Interviewer: The target is UPF0102 protein AUJ55_10695 from Pseudomonadota, possibly a single domain of it: MGLLSHLRGRRGEDQVAQHCQTLGWTILGRNLRGRRGEIDLLALDGEIVVSVEVRLRGTLDQALESLTPTKVRRWIQTTEEMQARFSELWDRSIRLDLLILDRHGRLEHLRNVVQNDPSHPF

The starting binder is a nanobody, numbered sequentially along its chain: DVQLQASGGGSVQAGGSLRLSCVASQNISSSVKMGWYRQVPGSQRERVALIWGGLTNYAGSVEGRFTISRDNAKNSIYLQMNNLKPEDSAVYYCRAIRFGSYWGQGTQVTVSS

Predicted starting complex, target first:
């Protein structure tokens, strides 16, 4: 299926953005690049800055297994690097969410998959 | 959990200076945003100053008069308040922010004309 093989591209990005907008989130940016990583989507959910990582054609188990301490640290650092660019939002907490988009266009949203920095708990 | 203890409040005449201190109960990463907020009775808490790594941000009403600083060795942040005005009178709170937020207890600042 040629169309489904491009879910990571523009169509997949649009579906993720529409999902977040349906939740009432304000999109702050998409495909934001930092020094050591990239954020697929950054949004504001009320008082919280939400960093979204999108997985294509994956399962829940595969997505969770991919969250190694090293990748989690990089995700946190990149999220905070992006937040620093919006000085009016510095006083907002951060939340890291995972979106899994299967080949049939179905979306699973895992909220708050990281509760602390494994190398610096506080 | 981290506990924050603010101190250094008091009474001063307009034009005077005060220095507030906020001590954390444990070492806090420089990645944690910290700041000072203030509240007068009947109003919402307002942001006064934030510090995050080497970056600072101030409310317009205090810019040029207040300076936030951080001493990681002492697990502390400070607010140097110069040229105080009666409208700066408030309870001042310190706050630490990352995945959630933690508030210190307030310290009263009273500026008389």
């Amino acid at each position: 299926m040629g169309l489904l093989s491009h879910l990571r591209g523009r169509r997949g990005e649009d579906q993720v953005a529409q999902h977040c907008q349906t939740l009432g989130w304000t999109i702050l940016g998409r495909n934001l690049r930092g020094r050591r990583g990239e954020i697929d989507l950054l949004a504001l959910d009320g008082e919280i800055v939400v960093s979204v990582e999108v997985r294509l054609r994956g399962t829940l188990d595969q997505a969770l297994e991919s969250l190694t301490p090293t990748k989690v640290r990089r995700w946190i650092q990149t999220t905070e690097e992006m937040q620093a660019r919006f000085s009016e939002l510095w006083d907002r907490s951060i939340r890291l969410d995972l979106l899994i988009l299967d080949r049939h266009g179905r979306l699973e949203h895992l909220r708050n998959v990281v509760q602390n920095d494994p190398s610096h708990p506080f | 959990d981290v506990q924050l203890q603010a101190s250094g409040g008091g009474s001063v005449q307009a034009g005077g200076s005060l220095r507030l201190s906020c001590v954390a109960s444990q070492n806090i990463s420089s990645s944690v945003k910290m700041g000072w907020y203030r509240q007068v009775p009947g109003s919402q808490r307002e942001r006064v100053a934030l510090i995050w790594g080497g970056l600072t941000n101030y409310a317009g009403s205090v810019e040029g008069r207040f300076t936030i600083s951080r001493d990681n060795a002492k697990n502390s942040i400070y607010l140097q308040m110069n040229n105080l005005k009666p409208e700066d009178s408030a309870v001042y709170y310190c706050r630490a922010i990352r995945f959630g937020s933690y508030w210190g207890q307030g310290t009263q600042v009273t500026v008389s004309s």

Designer: Every structure and outcome here comes from a prediction model, with no binding measured.

Interviewer: The first step changes the binder's S to T at position 31 and G to E at position 100. Is the prediction better, worse or a tie?

Designer: Worse, so the starting design remains the parent sequence. Position 31 in CDR1 only grazes target E80, and position 100 in CDR3 only grazes target S93, before and after. These contacts don't explain the decline.

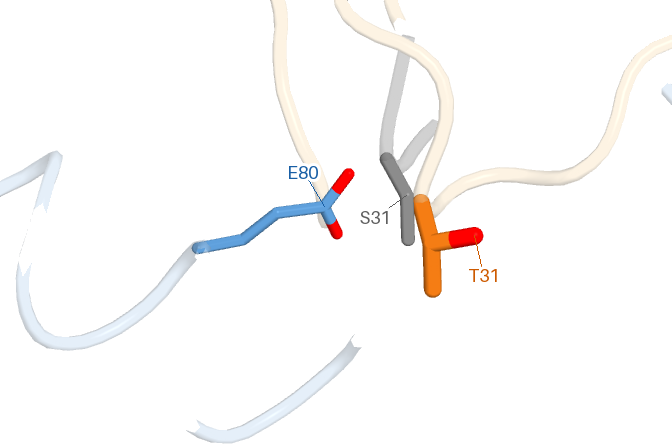
S to T at binder position 31 near target E80, with the old side chain gray, the new one orange and the target blue. Throughout, dashed lines are the polar contacts of just the one model drawn; the text goes by what most predictions agree on, which may be fewer bonds.

Interviewer: True or false: I to P at position 97 with F to D at position 99 is predicted to favor binding.

Designer: False; it strongly disfavors predicted binding and is dropped. In the parent's CDR3, I97 rests on target D91, and F99 lies against target I76, I94, Q115, N116 and D117. The variant has no reliable placement. Proline may distort the loop, and aspartate probably suits that partly hydrophobic patch poorly.

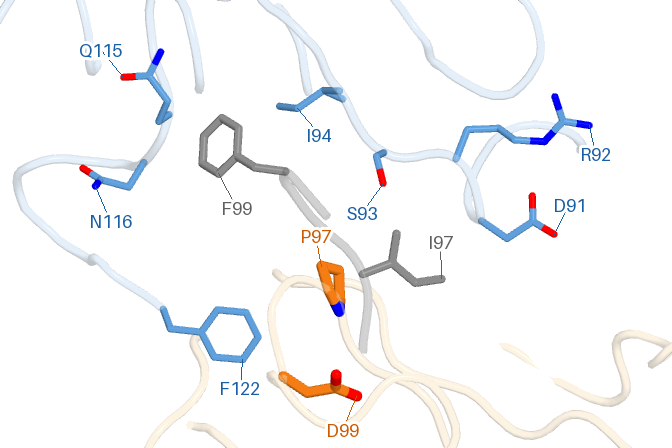
I to P at 97 and F to D at 99, overlaid on the parent's pose, with target D91 to I94, Q115, N116 and F122.

Interviewer: Does W to D at position 52 with G to S at position 100 improve predicted binding?

Designer: No, it declines, and the parent stays. Binder W52 in CDR2 covers target E80, Q83, A84 and W90, while G100 is peripheral. The variant's pose is uncertain. Swapping a broad ring for an acid beside E80 is a plausible cause, though it isn't isolated.

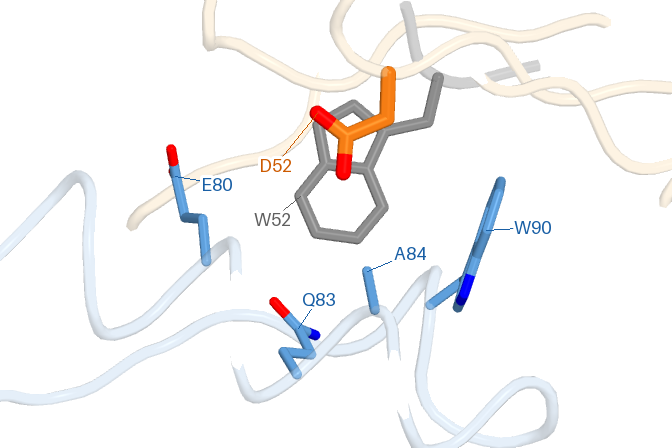
W to D at 52, with target E80, Q83, A84 and W90.

Interviewer: Is I to L at position 28 with K to R at position 33 a predicted affinity gain?

Designer: Yes, and this becomes the parent sequence. Both mutations are in CDR1. Either residue at 28 touches target F122. R33 keeps lysine's contacts with target Q83, W90 and R92, adding a salt bridge to E80 and a hydrogen bond to the W90 backbone. Binder framework residues Y37 and R47 also engage target D91. Arginine's broad charged tip probably helps by reaching several partners together.

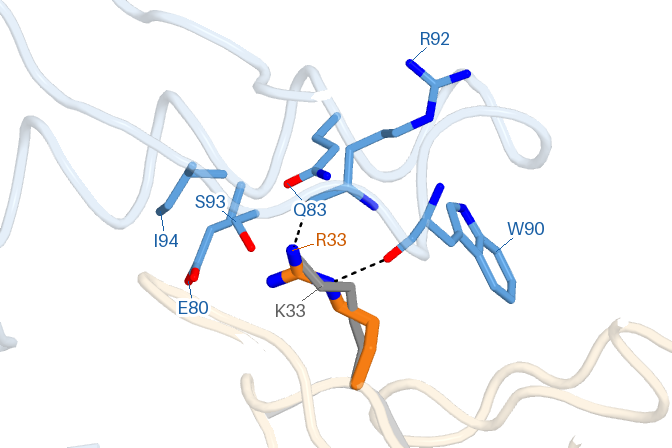
K to R at 33, with target E80, Q83, W90 and R92 to I94.

Interviewer: How does L to R at position 55 with T to I at position 56 compare with the parent?

Designer: It outperforms the parent in the prediction and replaces it. In CDR2, L55 lay against target W90; R55 reaches target A84 as well, perhaps because it is longer. Position 56 only brushes W90 either way. The pair gains even though binder R33 loses its hydrogen bond to target Q83.

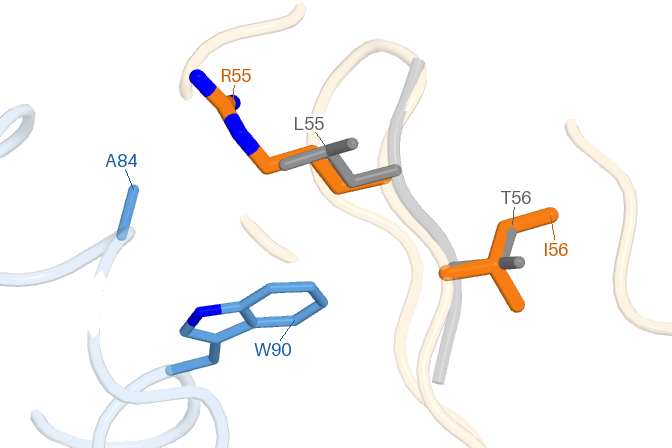
L to R at 55 and T to I at 56, with target A84 and W90.

Interviewer: R to I at position 33 with S to T at position 101: better, worse or a tie?

Designer: Far worse in the prediction, so neither is kept. The model cannot place this variant with confidence. Isoleucine cannot supply R33's bonds to target E80 and the W90 and R92 backbone, which seems the likelier cause, since S101 in CDR3 only skims target S93.

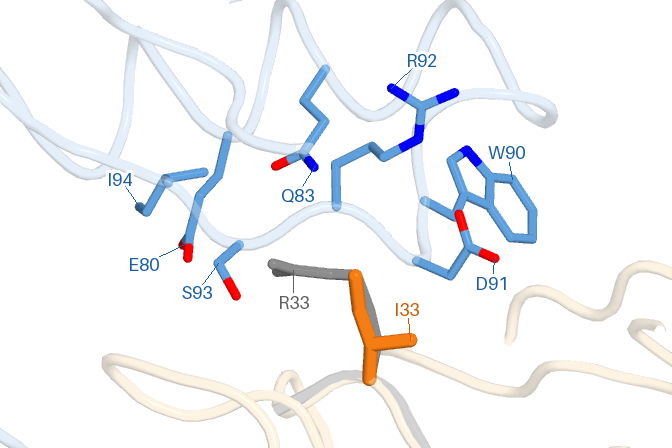
R to I at 33, overlaid on the parent's pose, with target E80, Q83 and W90 to I94.

Interviewer: True or false: W to R at position 52 is expected to favor binding.

Designer: False; it disfavors predicted binding, so W52 stays. Arginine touches target E80 and bonds to its backbone, but gives up the ring's contacts with Q83, A84 and W90. Binder R33 loses its E80 salt bridge, and Y37 its bond to target D91. New hydrogen bonds from CDR1 apparently don't compensate. Since aspartate also fared worse, this position seems to need surface coverage more than charge.

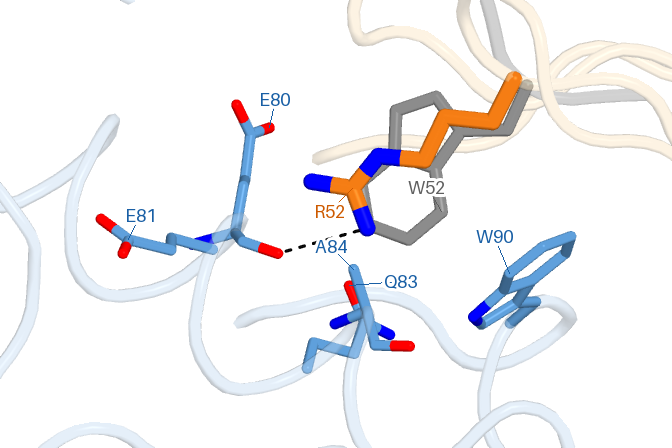
W to R at 52, with target E80, E81, Q83, A84 and W90.

Interviewer: Does L to I at position 28 with R to G at position 98 improve predicted binding?

Designer: No, it falls sharply, with no dependable pose, and the parent stands. Binder R98 in CDR3 forms salt bridges with target E80 and D117 and pairs its backbone with target I94. Glycine removes the charge and may loosen that pairing. Isoleucine at 28 was tolerated in the starting design, so suspicion falls on position 98.

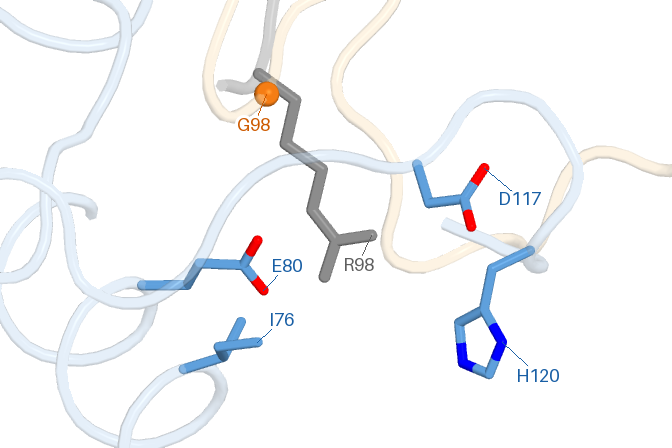
R to G at 98, with target I76, E80, D117 and H120.

Interviewer: Is R to L at position 95 with R to Y at position 98 a predicted affinity gain?

Designer: No, predicted affinity drops greatly, and both are discarded. In the parent, R95 at the base of CDR3 engages target D91, while R98 bridges target E80 and D117. The variant finds no settled pose, plausibly because positive charges facing an acidic surface are removed together.

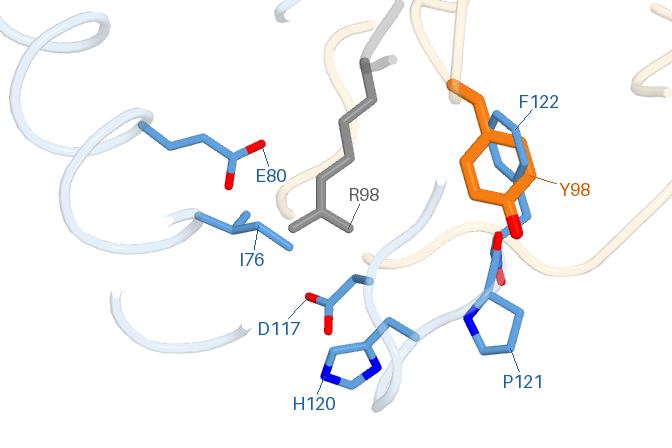
R to Y at 98, overlaid on the parent's pose, with target I76, E80, D117 and H120 to F122.

Interviewer: How does S to L at position 30 compare with the parent?

Designer: It comes out ahead in the prediction and becomes the parent sequence. Neither side chain at this CDR1 position makes lasting contact with the target, so the contacts offer no explanation.

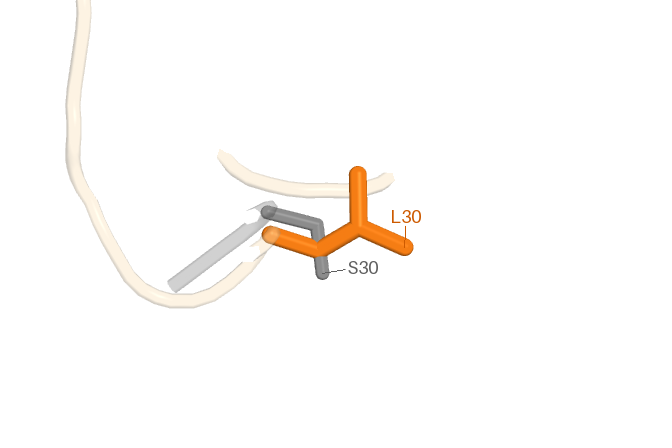
S to L at 30, with no target residue near enough to draw.

Interviewer: F to M at position 99 with Y to F at position 102: better, worse or a tie?

Designer: Much worse, the model predicts, so the parent stays. M99 keeps target I76 but loses I94, Q115, N116 and D117, while position 102 in CDR3 still touches target F122. Binder R33 also loses its bonds to target E80 and R92. A flexible methionine probably fills the patch less well than a flat ring, although the hydroxyl lost at 102 could matter too.

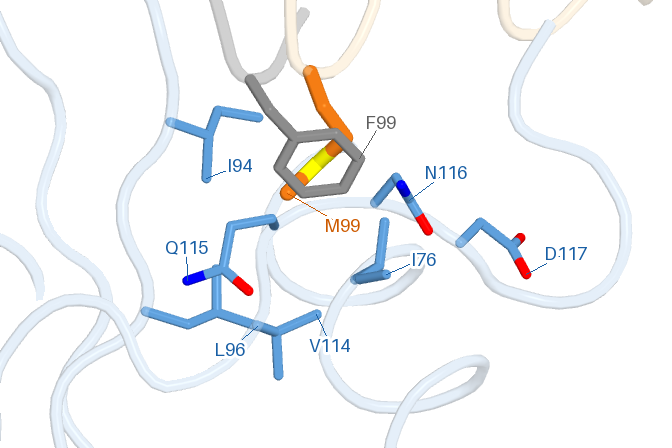
F to M at 99, with target I76, I94, L96 and V114 to D117.

Interviewer: True or false: R to Y at position 33 is predicted to favor binding.

Designer: False; predicted binding suffers badly, and R33 stays. Tyrosine yields no trustworthy pose, and this single mutation isolates the position. A rigid, neutral ring presumably cannot both pair with target E80 and reach the W90 and R92 backbone as arginine does.

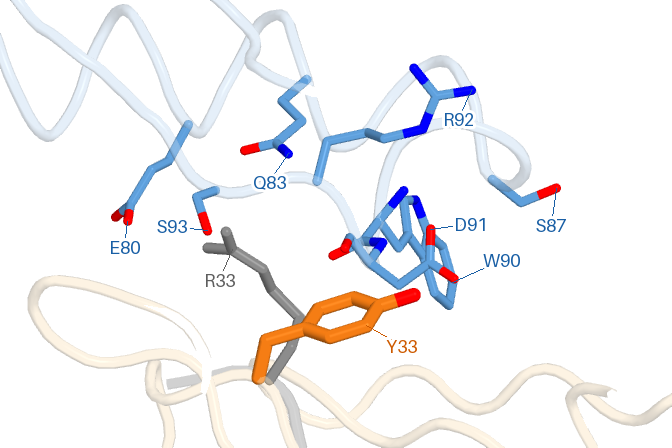
R to Y at 33, overlaid on the parent's pose, with target E80, Q83, S87 and W90 to S93.

Interviewer: Does S to G at position 31 with R to K at position 95 improve predicted binding?

Designer: Yes, and both are carried forward. Position 31 still only grazes target E80, and K95 gives up arginine's salt bridge to target D91. Elsewhere, binder N27 bonds to target H120, Y37 settles against D91 and I97 reaches R92, while R33 and F99 shed some contact. The gain may reflect a small rearrangement, and neither mutation can be credited alone.

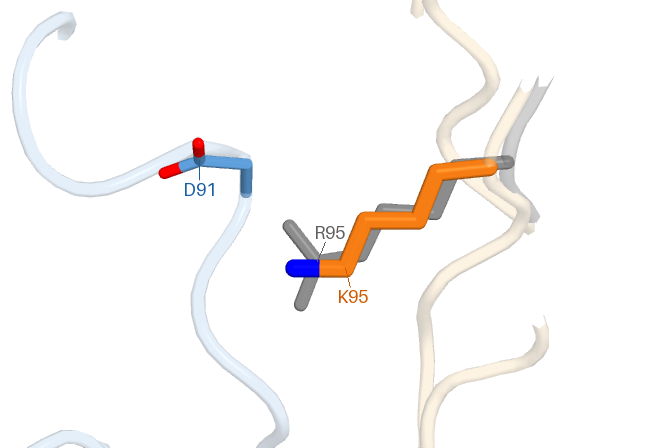
R to K at 95, with target D91.

Interviewer: Is L to K at position 50 with R to A at position 55 a predicted affinity gain?

Designer: No, it greatly reduces predicted affinity and is dropped. L50 in CDR2 lies against target W90 and D91. Lysine keeps W90 and bonds to the target S87 backbone, but leaves D91, while A55 no longer reaches target A84. Binder R47 loses its own S87 bond, and N27 and Y37 also lose contact. The fit around W90 may be disturbed.

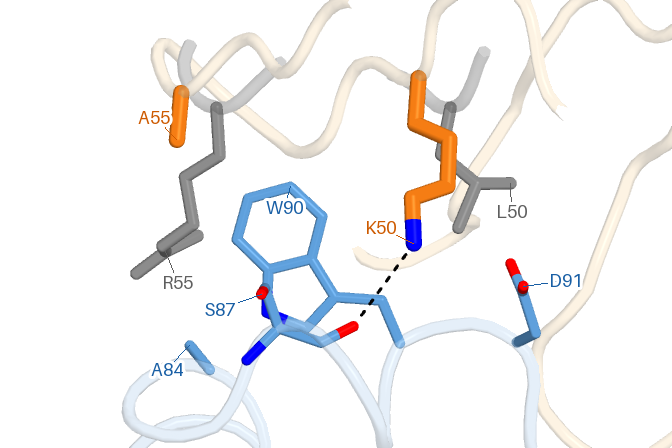
L to K at 50 and R to A at 55, with target A84, S87, W90 and D91.

Interviewer: How does R to K at position 33 with R to L at position 55 compare with the parent?

Designer: It falls far short in the prediction, so both arginines stay. K33 hydrogen-bonds to target Q83 and the W90 and R92 backbone but lacks the E80 salt bridge. L55 keeps W90 and loses A84. These reversions undo contacts gained earlier, suggesting that positive charge alone is insufficient at 33.

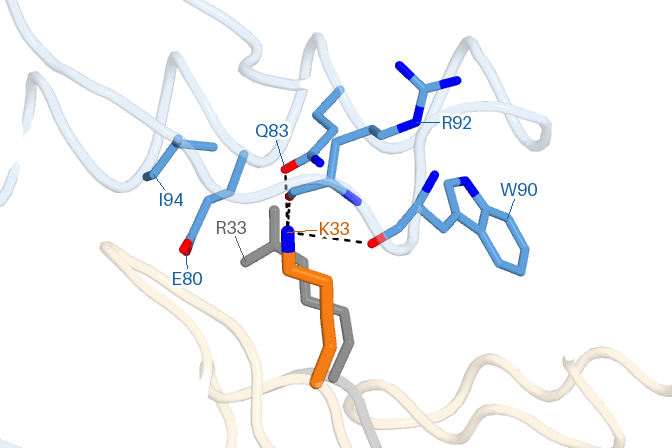
R to K at 33, with target E80, Q83, W90, R92 and I94.

Interviewer: L to E at position 50 with R to G at position 55: better, worse or a tie?

Designer: Far worse by prediction, with no well-defined pose, and the parent is retained. Glutamate would put an acid beside target D91, and glycine removes the side chain lying on target A84 and W90. Either could be responsible.

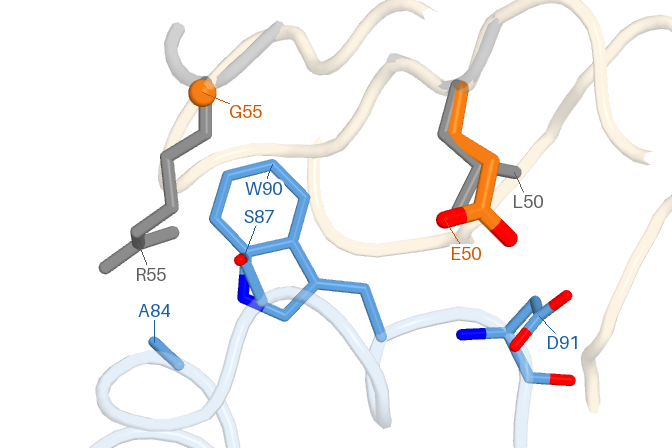
L to E at 50 and R to G at 55, overlaid on the parent's pose, with target A84, S87, W90 and D91.

Interviewer: True or false: L to S at position 50 with S to I at position 101 is expected to favor binding.

Designer: False; it heavily disfavors predicted binding and is not kept. S50 hardly reaches target W90 and leaves D91, while position 101 remains peripheral. Some backbone bonds appear, but binder N27, R33 and Y37 lose hydrogen bonds to target H120, Q83 and D91, respectively. Leucine's nonpolar bulk seems valuable, though every replacement came with another mutation.

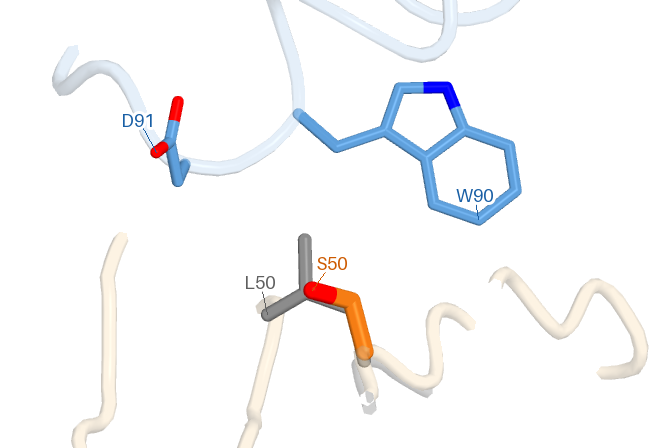
L to S at 50, with target W90 and D91.

Interviewer: Which design is best overall?

Designer: The current parent, which has a confidently modelled interface and is predicted to bind far better than the start. It carries L28, L30, G31, R33, R55, I56 and K95: DVQLQASGGGSVQAGGSLRLSCVASQNLSLGVRMGWYRQVPGSQRERVALIWGGRINYAGSVEGRFTISRDNAKNSIYLQMNNLKPEDSAVYYCKAIRFGSYWGQGTQVTVSS

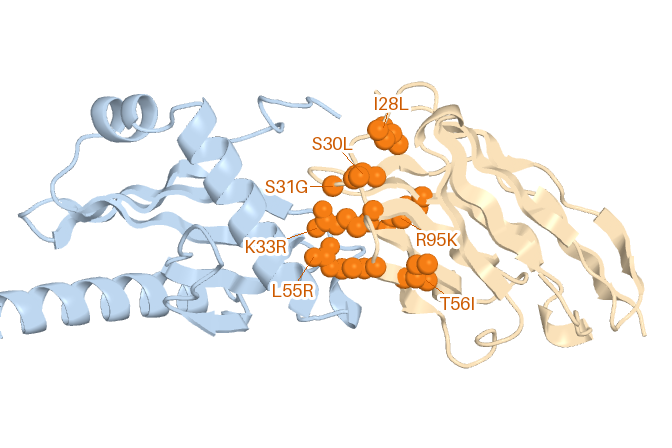
The whole final complex, with the target pale blue, the binder pale orange and changed side chains as orange spheres.

Interviewer: What does this target want from a binder?

Designer: The predictions favor arginines at binder positions 33 and 98, meeting target E80 and, for R98, D117. Around target W90 they favor leucine at 50, tryptophan at 52 and a long arginine at 55 that also reaches A84. They favor phenylalanine at 99 against target I76 and I94. Binder Y37, R47 and I97 hold target D91, and CDR1 meets target H120 and F122, though these roles are less directly tested.

The predictions argue against acids at 50, 52 or 99, against replacing the arginines at 33 or 98, and against trading broad packing for an isolated hydrogen bond. Most mutations came in pairs, so the clearest individual evidence at the interface is for R33 and W52.